# Sequence changes in a minibinder against a pyridoxamine 5'-phosphate oxidase N-terminal domain protein

The target was the pyridoxamine 5'-phosphate oxidase N-terminal domain-containing protein from an Acidimicrobiales bacterium.

Target sequence: MTLADERYVALTTFKKDGTPKPVPVWPVDAGDGRVGFITSSHTWKVKRMLNNANVQLQPSNARGQVKDGTEPVAGTAKVVNGATFEAMNKKVKKKYGYQLKIINFMHGIPGAKTGHANDRAVIITLDNG

Starting binder: MSEEDEKALKRLVKGLKKEFPKVSPEEISAALEQLYYEIDDLPEKEAKKYKKEWVLISKNINKILKELNQ

Predicted complex (target, then binder):
């Protein structure tokens, strides 16, 4: 089972001072052994990855609590938009479509949308060395 | 809980029944947790704005799930 086959992975990005920031993400296959997910350009994780592309991924539950007996896998993140984002968005909709619809619905309740639709894909090349 | 908050929760339940008639409690709980992490990863001033709505839903999650099961 690859990281892209997991229901959730903990993504760790790093602040400028080196502080790790783990958050759960929804992994999909990005081709050529890479892992991808979609997110908003307004998030701190995107800003952190643009400053420091080094990341770690580890299988987790929905809360980002890592699975016993697993190890973090290092990788390099590339934040993308355009056609590559649209291709990744289709994969996420296929794998997580119902769950994504529930989340998007809940963003607007009670009565105000958060205003930050997913507009970026992150493609992670894993360090298999 | 205020009258406005109660009306907002009723709209949420009504909308969930309409748009997601087969939704499970586990799917709602997972969506709530994921929404937290998306909001929490926003700049703090902006996150605080949306966390108010998240807290309202979270505090009433058992009531919401019970009404959805009807």

All structures and outcomes below came from computational prediction, and none was measured at the bench.

## Step 1: L35Q/D41T/Y50E

In the binder's second helix, Leu35 lay against target Met106 and His107, while Asp41 formed salt bridges with target Lys45 and Arg48 and hydrogen bonds to the neighboring backbone. Tyr50, in the third helix, rested on target Lys113 and Thr114.

Of the two, the starting design was predicted to be the better binder. The variant could not be placed reliably on the target. Losing the Asp41 charge was a plausible cause, though all three sites changed together.

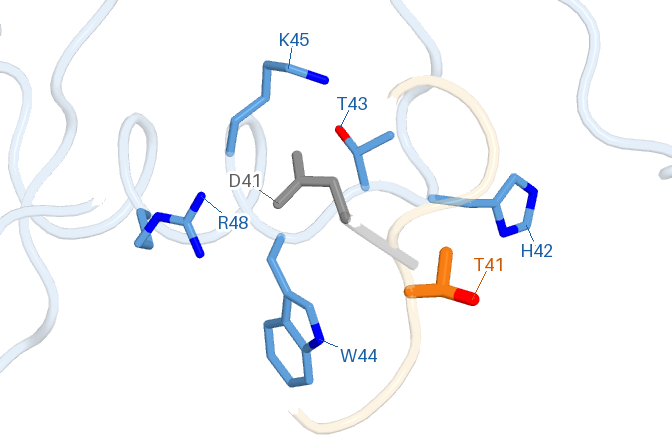
D41T near target Trp44, Lys45 and Arg48, with the variant overlaid on the earlier pose (old side chain gray, new orange, target residues blue). The close-ups each come from a single predicted structure, whose polar contacts are dashed; the text counts only contacts that most of the models share.

## Step 2: A31G/E46D

Binder Ala31, in the second helix, touched target Ile102. Glu46, in the third, hydrogen-bonded to target His116.

With these replacements, predicted affinity rose, and the variant became the working design. Gly31 only grazed target Tyr8 and Gln99, and Asp46 had no stable partner, but binder Leu12 gained contact with target Lys101 and Ile102. Removing the methyl group may have let the helices settle differently.

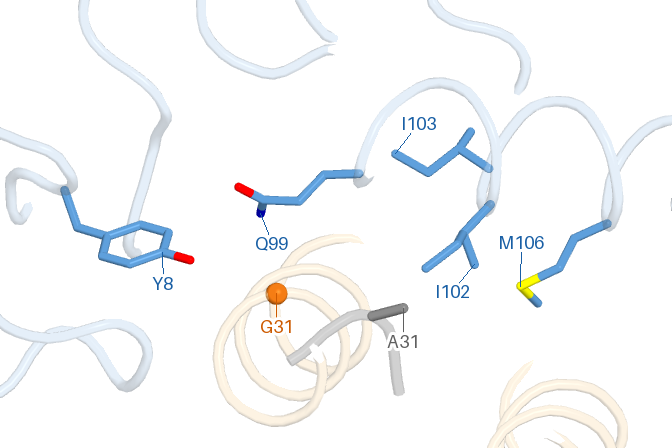
A31G beside target Tyr8, Gln99 and Ile102.

## Step 3: D5A/D41A/Y50L

Asp5, in the binder's first helix, brushed target Phe105, Ile109 and Pro110. Asp41 still paired with target Lys45 and Arg48, and Tyr50 lay on target Thr114 and His116.

For this variant, predicted association was strongly disfavored relative to the working design. No dependable pose emerged. As in step 1, both the carboxylate and the aromatic ring were gone, so their effects could not be separated.

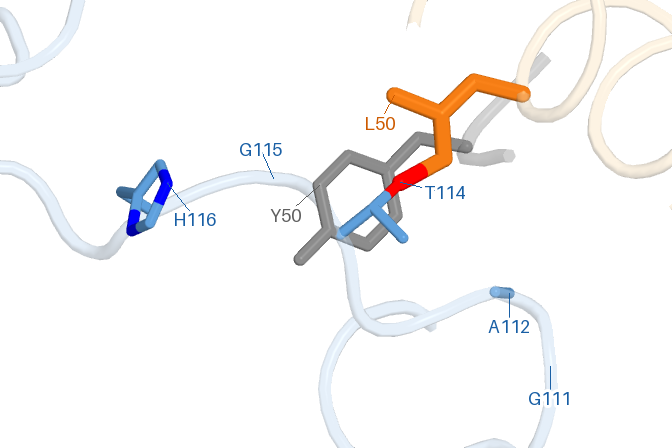
Y50L beside target Thr114, Gly115 and His116.

## Step 4: E38R/I61V

Binder Glu38, in the second helix, hydrogen-bonded to target Thr39 and formed a salt bridge with Lys45. Ile61, in the third, touched target Ile102.

In the predictions, this pair fell far short of the working design. Arg38 found hydrogen bonds to target Asn118 and the His116 backbone, while Val61 lost steady contact. The new bonds probably could not make up for reversing a charge beside the target's lysine.

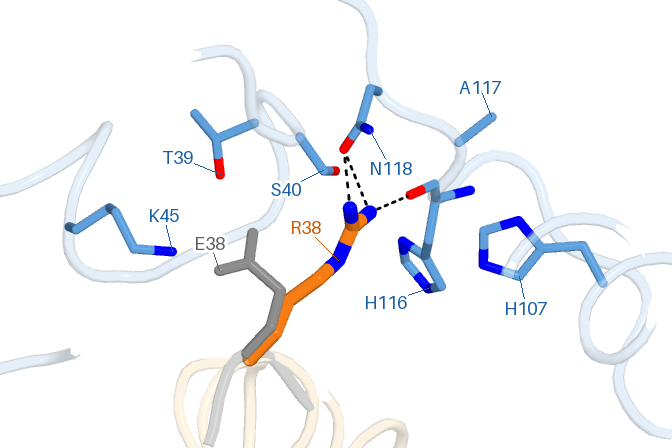
E38R among target Thr39, Lys45, His116 and Asn118.

## Step 5: G31Q/I61Y

Binder Gly31 barely reached target Tyr8 and Gln99, and Ile61 sat against target Ile102.

Introduced together, the replacements compromised the computed affinity. Gln31 contacted target Gln99 and Ile102, but Tyr61 found no lasting partner, and binder Leu12 and Leu35 lost packing. A side chain at position 31 may have held the surfaces apart.

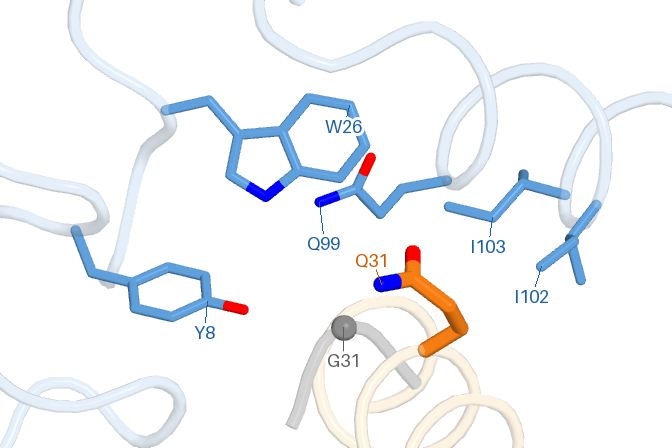
G31Q near target Gln99 and Ile102.

## Step 6: L12I/L16Q/A30V

In the binder's first helix, Leu12 and Leu16 both covered target Lys101 and Ile102, with Leu12 also reaching Phe105 and Leu16 reaching Tyr98. Ala30, in the second, skimmed target Tyr8 and Ala62.

Given these changes, binding was expected to diminish. Val30 met target Tyr8, but Ile12 kept only Phe105 and Gln16 hardly touched the target. A polar amide likely suited this largely nonpolar face poorly.

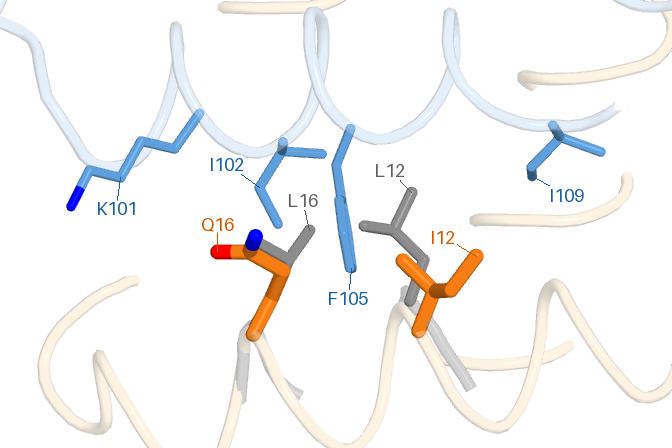
L12I/L16Q near target Lys101, Ile102 and Phe105, with the old binder overlaid on the new pose.

## Step 7: L16M/Q34S

Binder Leu16 lay on target Tyr98, Lys101 and Ile102. Gln34, midway along the second helix, touched target Tyr8 and hydrogen-bonded to Trp26 and the Pro24 backbone.

Neither the variant nor the working design was predicted to be the better binder, so the latter was kept. Met16 preserved the leucine's contacts, and Ser34 retained the bond to target Trp26. Each apparently supplied the essential chemistry of the residue it replaced.

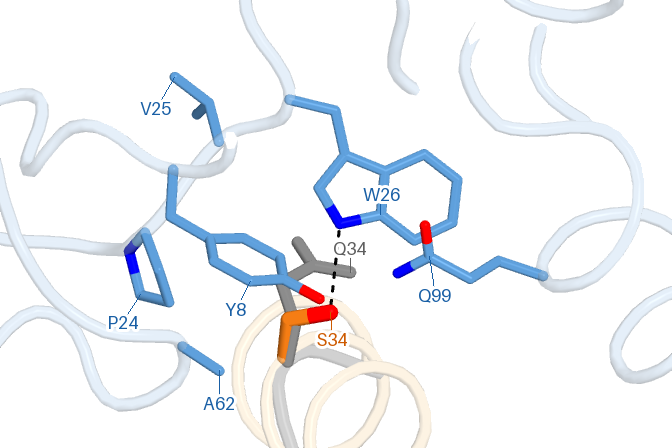
Q34S beside target Tyr8, Pro24 and Trp26.

## Step 8: L9H/E19V/Y37N

In the binder's first helix, Leu9 touched target Phe105 and Glu19 formed a salt bridge with target Lys101. Tyr37, in the second, lay against target Pro24 and Arg63.

Modified this way, the binder rose sharply in predicted affinity and became the working design. The pose shifted: Val19 and Leu16 now met target Phe105, and Leu12 met Met106. Asn37 hydrogen-bonded to the backbone of target Ala62, while His9 had no steady contact. Better nonpolar coverage of the target helix was a likely reason, though no replacement was tested alone.

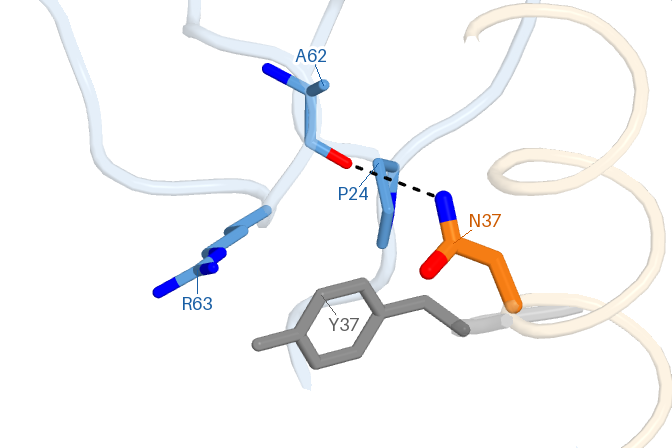
Y37N beside target Pro24, Ala62 and Arg63.

## Step 9: L35E/L42Q

Binder Leu35 contacted target Ile103 and Met106. Leu42, in the loop after the second helix, touched target His42, Thr43 and His116.

The variant's predicted association was on par with the working design, which stayed. Glu35 kept target Ile103 and hydrogen-bonded to His107. Gln42 kept target His42 and Thr43, and its backbone bonded to Trp44. New polar contacts may have offset the lost packing.

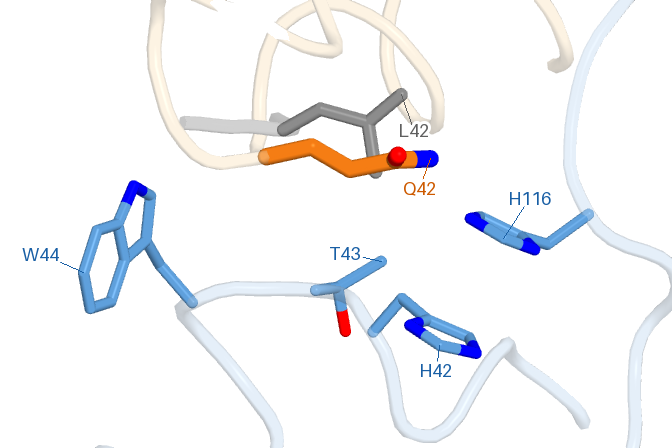
L42Q near target His42, Thr43 and Trp44.

## Step 10: Q34M/I39T

Binder Gln34 rested on target Trp26 and Ile103. Ile39, late in the second helix, grazed target Thr114 and Gly115.

This set underperformed the working design in the predictions. Met34 spread over target Tyr8, Pro24, Val25 and Trp26, and Thr39 bonded to the Thr114 backbone, while binder Glu38 lost packing on target Thr39. These contacts did not clearly explain the decline.

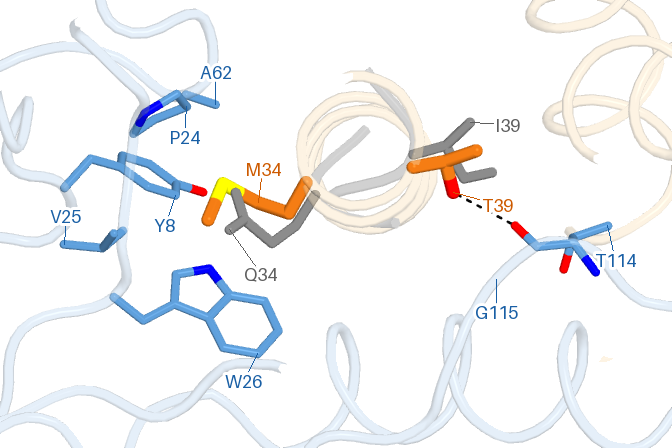
Q34M/I39T with target Pro24, Trp26 and Thr114.

## Step 11: E6A/F20Y/L68F

Binder Glu6, in the first helix, barely reached target Arg63. Phe20, in the following loop, lay on target Ile102 and Phe105, and Leu68, near the C-terminus, touched target Pro110.

Once introduced, these replacements lowered the modelled affinity. Ala6 had no stable contact. Phe68 added target Phe105, but Tyr20 traded that ring for Lys101, and binder Val19 lost it too. The added hydroxyl may have disturbed this nonpolar cluster.

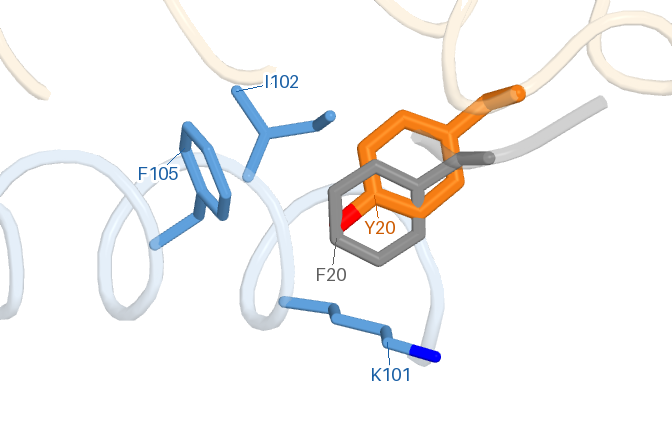
F20Y near target Lys101, Ile102 and Phe105.

## Step 12: L16Y/F20L/L32I

Binder Leu16 touched target Phe105, Phe20 touched Ile102 and Phe105, and Leu32, in the second helix, touched Ile102 and Met106.

With these changes, much weaker binding was expected. Tyr16 only skimmed the target, and Leu20 and Ile32 lost steady contact. All three were still largely hydrophobic, which suggested that shape mattered here as well.

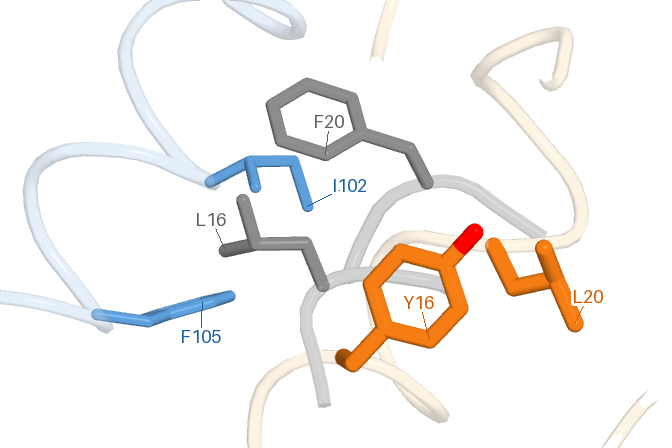
L16Y/F20L by target Ile102 and Phe105, with the old binder overlaid on the new pose.

## Step 13: E27I/E33L/N37Y

Along the binder's second helix, Glu27 touched target Gln99, Glu33 touched Ala62, and Asn37 lay on Pro24 while bonding to the Ala62 backbone.

Of the two designs, the variant was the better predicted binder, and it became the working design. Ile27 added target Tyr98, Leu33 added Arg63, and the restored Tyr37 spanned Pro24 and Arg63. Binder Gln34 regained its bonds to target Pro24 and Trp26. Nonpolar packing on the target's rings and the arginine's aliphatic stem probably helped.

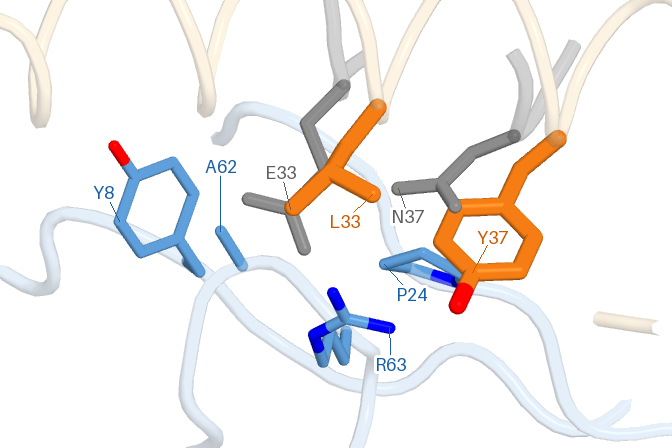
N37Y/E33L beside target Pro24, Ala62 and Arg63.

## Step 14: V19E/G31A/D46E

These replacements restored starting residues. Binder Val19 sat on target Phe105, Gly31 lightly touched Trp26, Gln99, Ile102 and Ile103, and Asp46 had no steady partner.

The binder's predicted affinity fell steeply. Glu19 still met target Phe105, Ala31 met Gln99 and Ile102, and Glu46 reached His42 and His116, but binder Ile27 and Ala30 lost packing. Crowding at position 31, or a charge against the target's phenyl ring, could have been responsible.

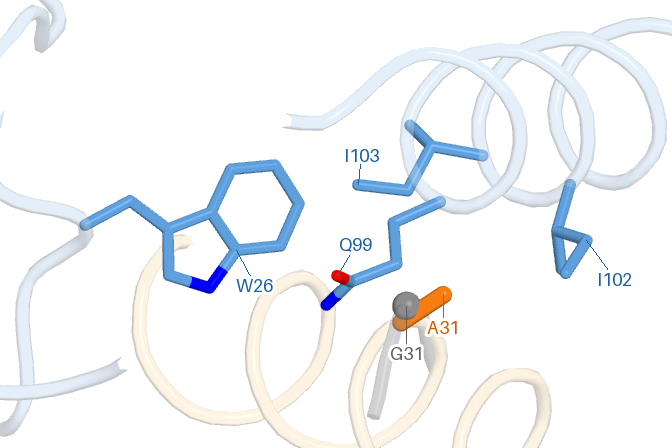
G31A among target Trp26, Gln99, Ile102 and Ile103.

## Step 15: E6W/A30F/Y50A

Binder Glu6 formed a salt bridge with target Arg63, Ala30 touched Gln99, and Tyr50 lay along the target loop from Lys113 to His116.

Association was computed to be heavily disfavored relative to the working design. Phe30 reached target Tyr8 and Ala62, but Trp6 and Ala50 barely touched their former partners. The new rings apparently could not compensate for the lost salt bridge and loop coverage.

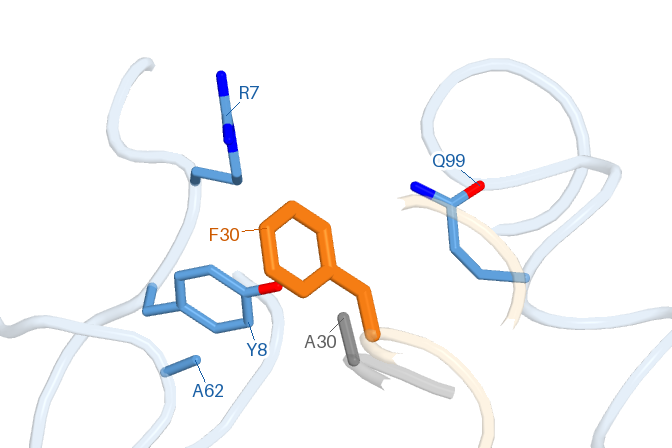
A30F near target Tyr8, Ala62 and Gln99.

## Step 16: H9Y/F20L/L33F

Binder His9 grazed target Arg63, Phe20 lay on Ile102 and Phe105, and Leu33 touched Ala62 and Arg63.

This set ranked far below the working design in predicted binding. Phe33 kept only target Arg63, and neither Tyr9 nor Leu20 held a contact. Binder Leu12 and Leu16 also lost packing. As in step 12, leucine seemed unable to stand in for the ring at position 20.

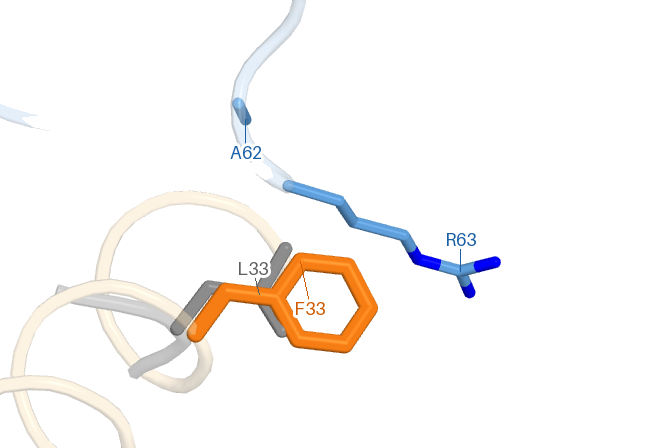
L33F beside target Ala62 and Arg63.

## Step 17: I27E/L33E/Y37R

Binder Ile27 rested on target Tyr98 and Gln99, Leu33 on Ala62 and Arg63, and Tyr37 on Pro24 and Arg63.

These charged replacements compromised the predicted affinity. Glu33 formed a salt bridge with target Arg63, but Arg37 brought a positive charge close to that same residue, and Glu27 made only glancing contact. Repulsion and lost packing probably outweighed the new ion pair.

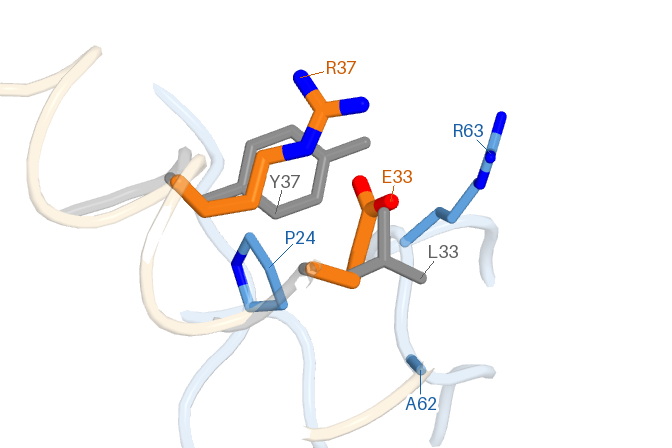
Y37R/L33E near target Pro24, Ala62 and Arg63.

## Step 18: G31L/L32A

Binder Gly31 lightly touched the target around Trp26, Gln99 and Ile102, while Leu32 packed against target Ile102 and Met106.

Given this pair, binding was expected to be greatly diminished. Leu31 contacted target Trp26, Tyr98, Gln99 and Ile102, but Ala32 lost contact, and binder Ile28 and Ala30 lost packing. Moving the bulk along by one position may have wedged the helix away.

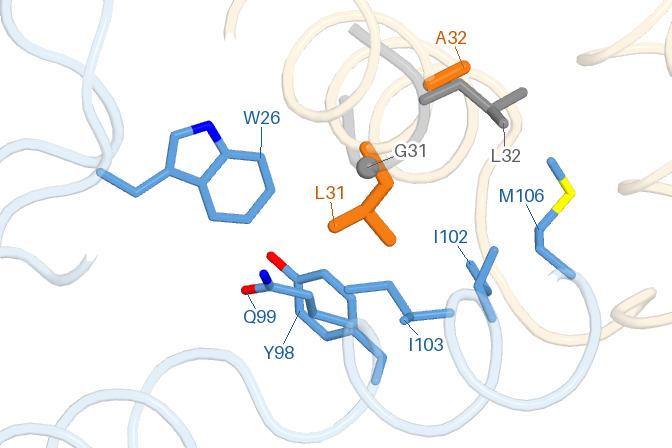
G31L/L32A by target Trp26, Gln99, Ile102 and Met106.

## Step 19: I27V/Y37M/D41I

Binder Ile27 touched target Tyr98 and Gln99, and Tyr37 touched Pro24 and Arg63. Asp41 bonded to the target backbone at Trp44 and Lys45 and paired with Lys45 and Arg48.

Of the two, the working design was by far the better predicted binder. The variant had no trustworthy pose. That held for every variant lacking Asp41, this time with Tyr50 intact, pointing to the aspartate as an anchor.

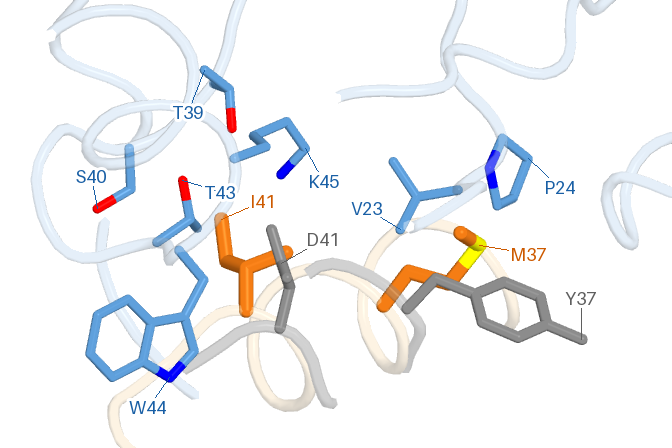
D41I/Y37M near target Pro24, Trp44 and Lys45, with the variant overlaid on the earlier pose.

## The final design

The best design came from step 13 and carried L9H/E19V/E27I/A31G/E33L/E46D. It was predicted to bind far better than the start, with a confidently modelled interface.

Final binder: MSEEDEKAHKRLVKGLKKVFPKVSPEIISAGLLQLYYEIDDLPEKDAKKYKKEWVLISKNINKILKELNQ

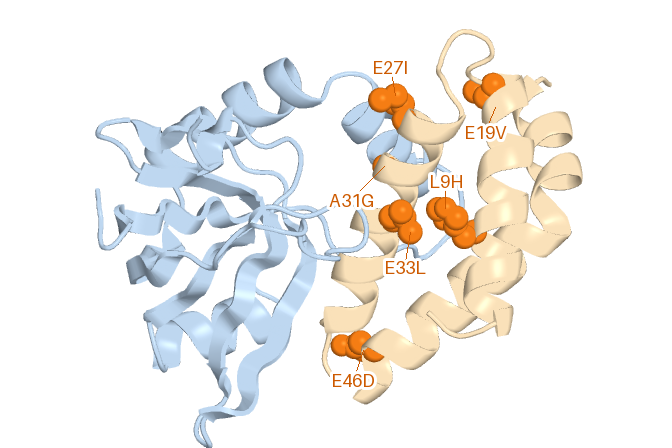
The whole final complex, with the target pale blue, the binder pale orange and side chains that differ from the start as orange spheres.

## What this target wants from a binder

Because replacements came in groups, the preferences at single positions are inferences. The predictions favored acidic residues at binder positions 38 and 41, facing the target's basic Lys45 and Arg48. They also favored nonpolar cover for target Ile102, Phe105 and Met106, supplied by binder Leu12, Leu16, Val19, Phe20 and Leu32, with glycine at 31 leaving room for a close approach.

Elsewhere, the favored binder had Ile27 on target Tyr98, Leu33 and Tyr37 around target Arg63, and Tyr50 along the target loop from Lys113 to His116. Position 34 appeared to suit a polar side chain able to bond to target Trp26. Binder positions 35 and 42 tolerated polar residues, and 16 tolerated methionine in an earlier pose.

The predictions argued against removing binder Asp41, placing arginine at 37 or 38, adding a side chain at 31, and giving up Phe20, Leu32 or Tyr50. Extra contacts at a replaced position often came with lost packing nearby and weaker predicted binding.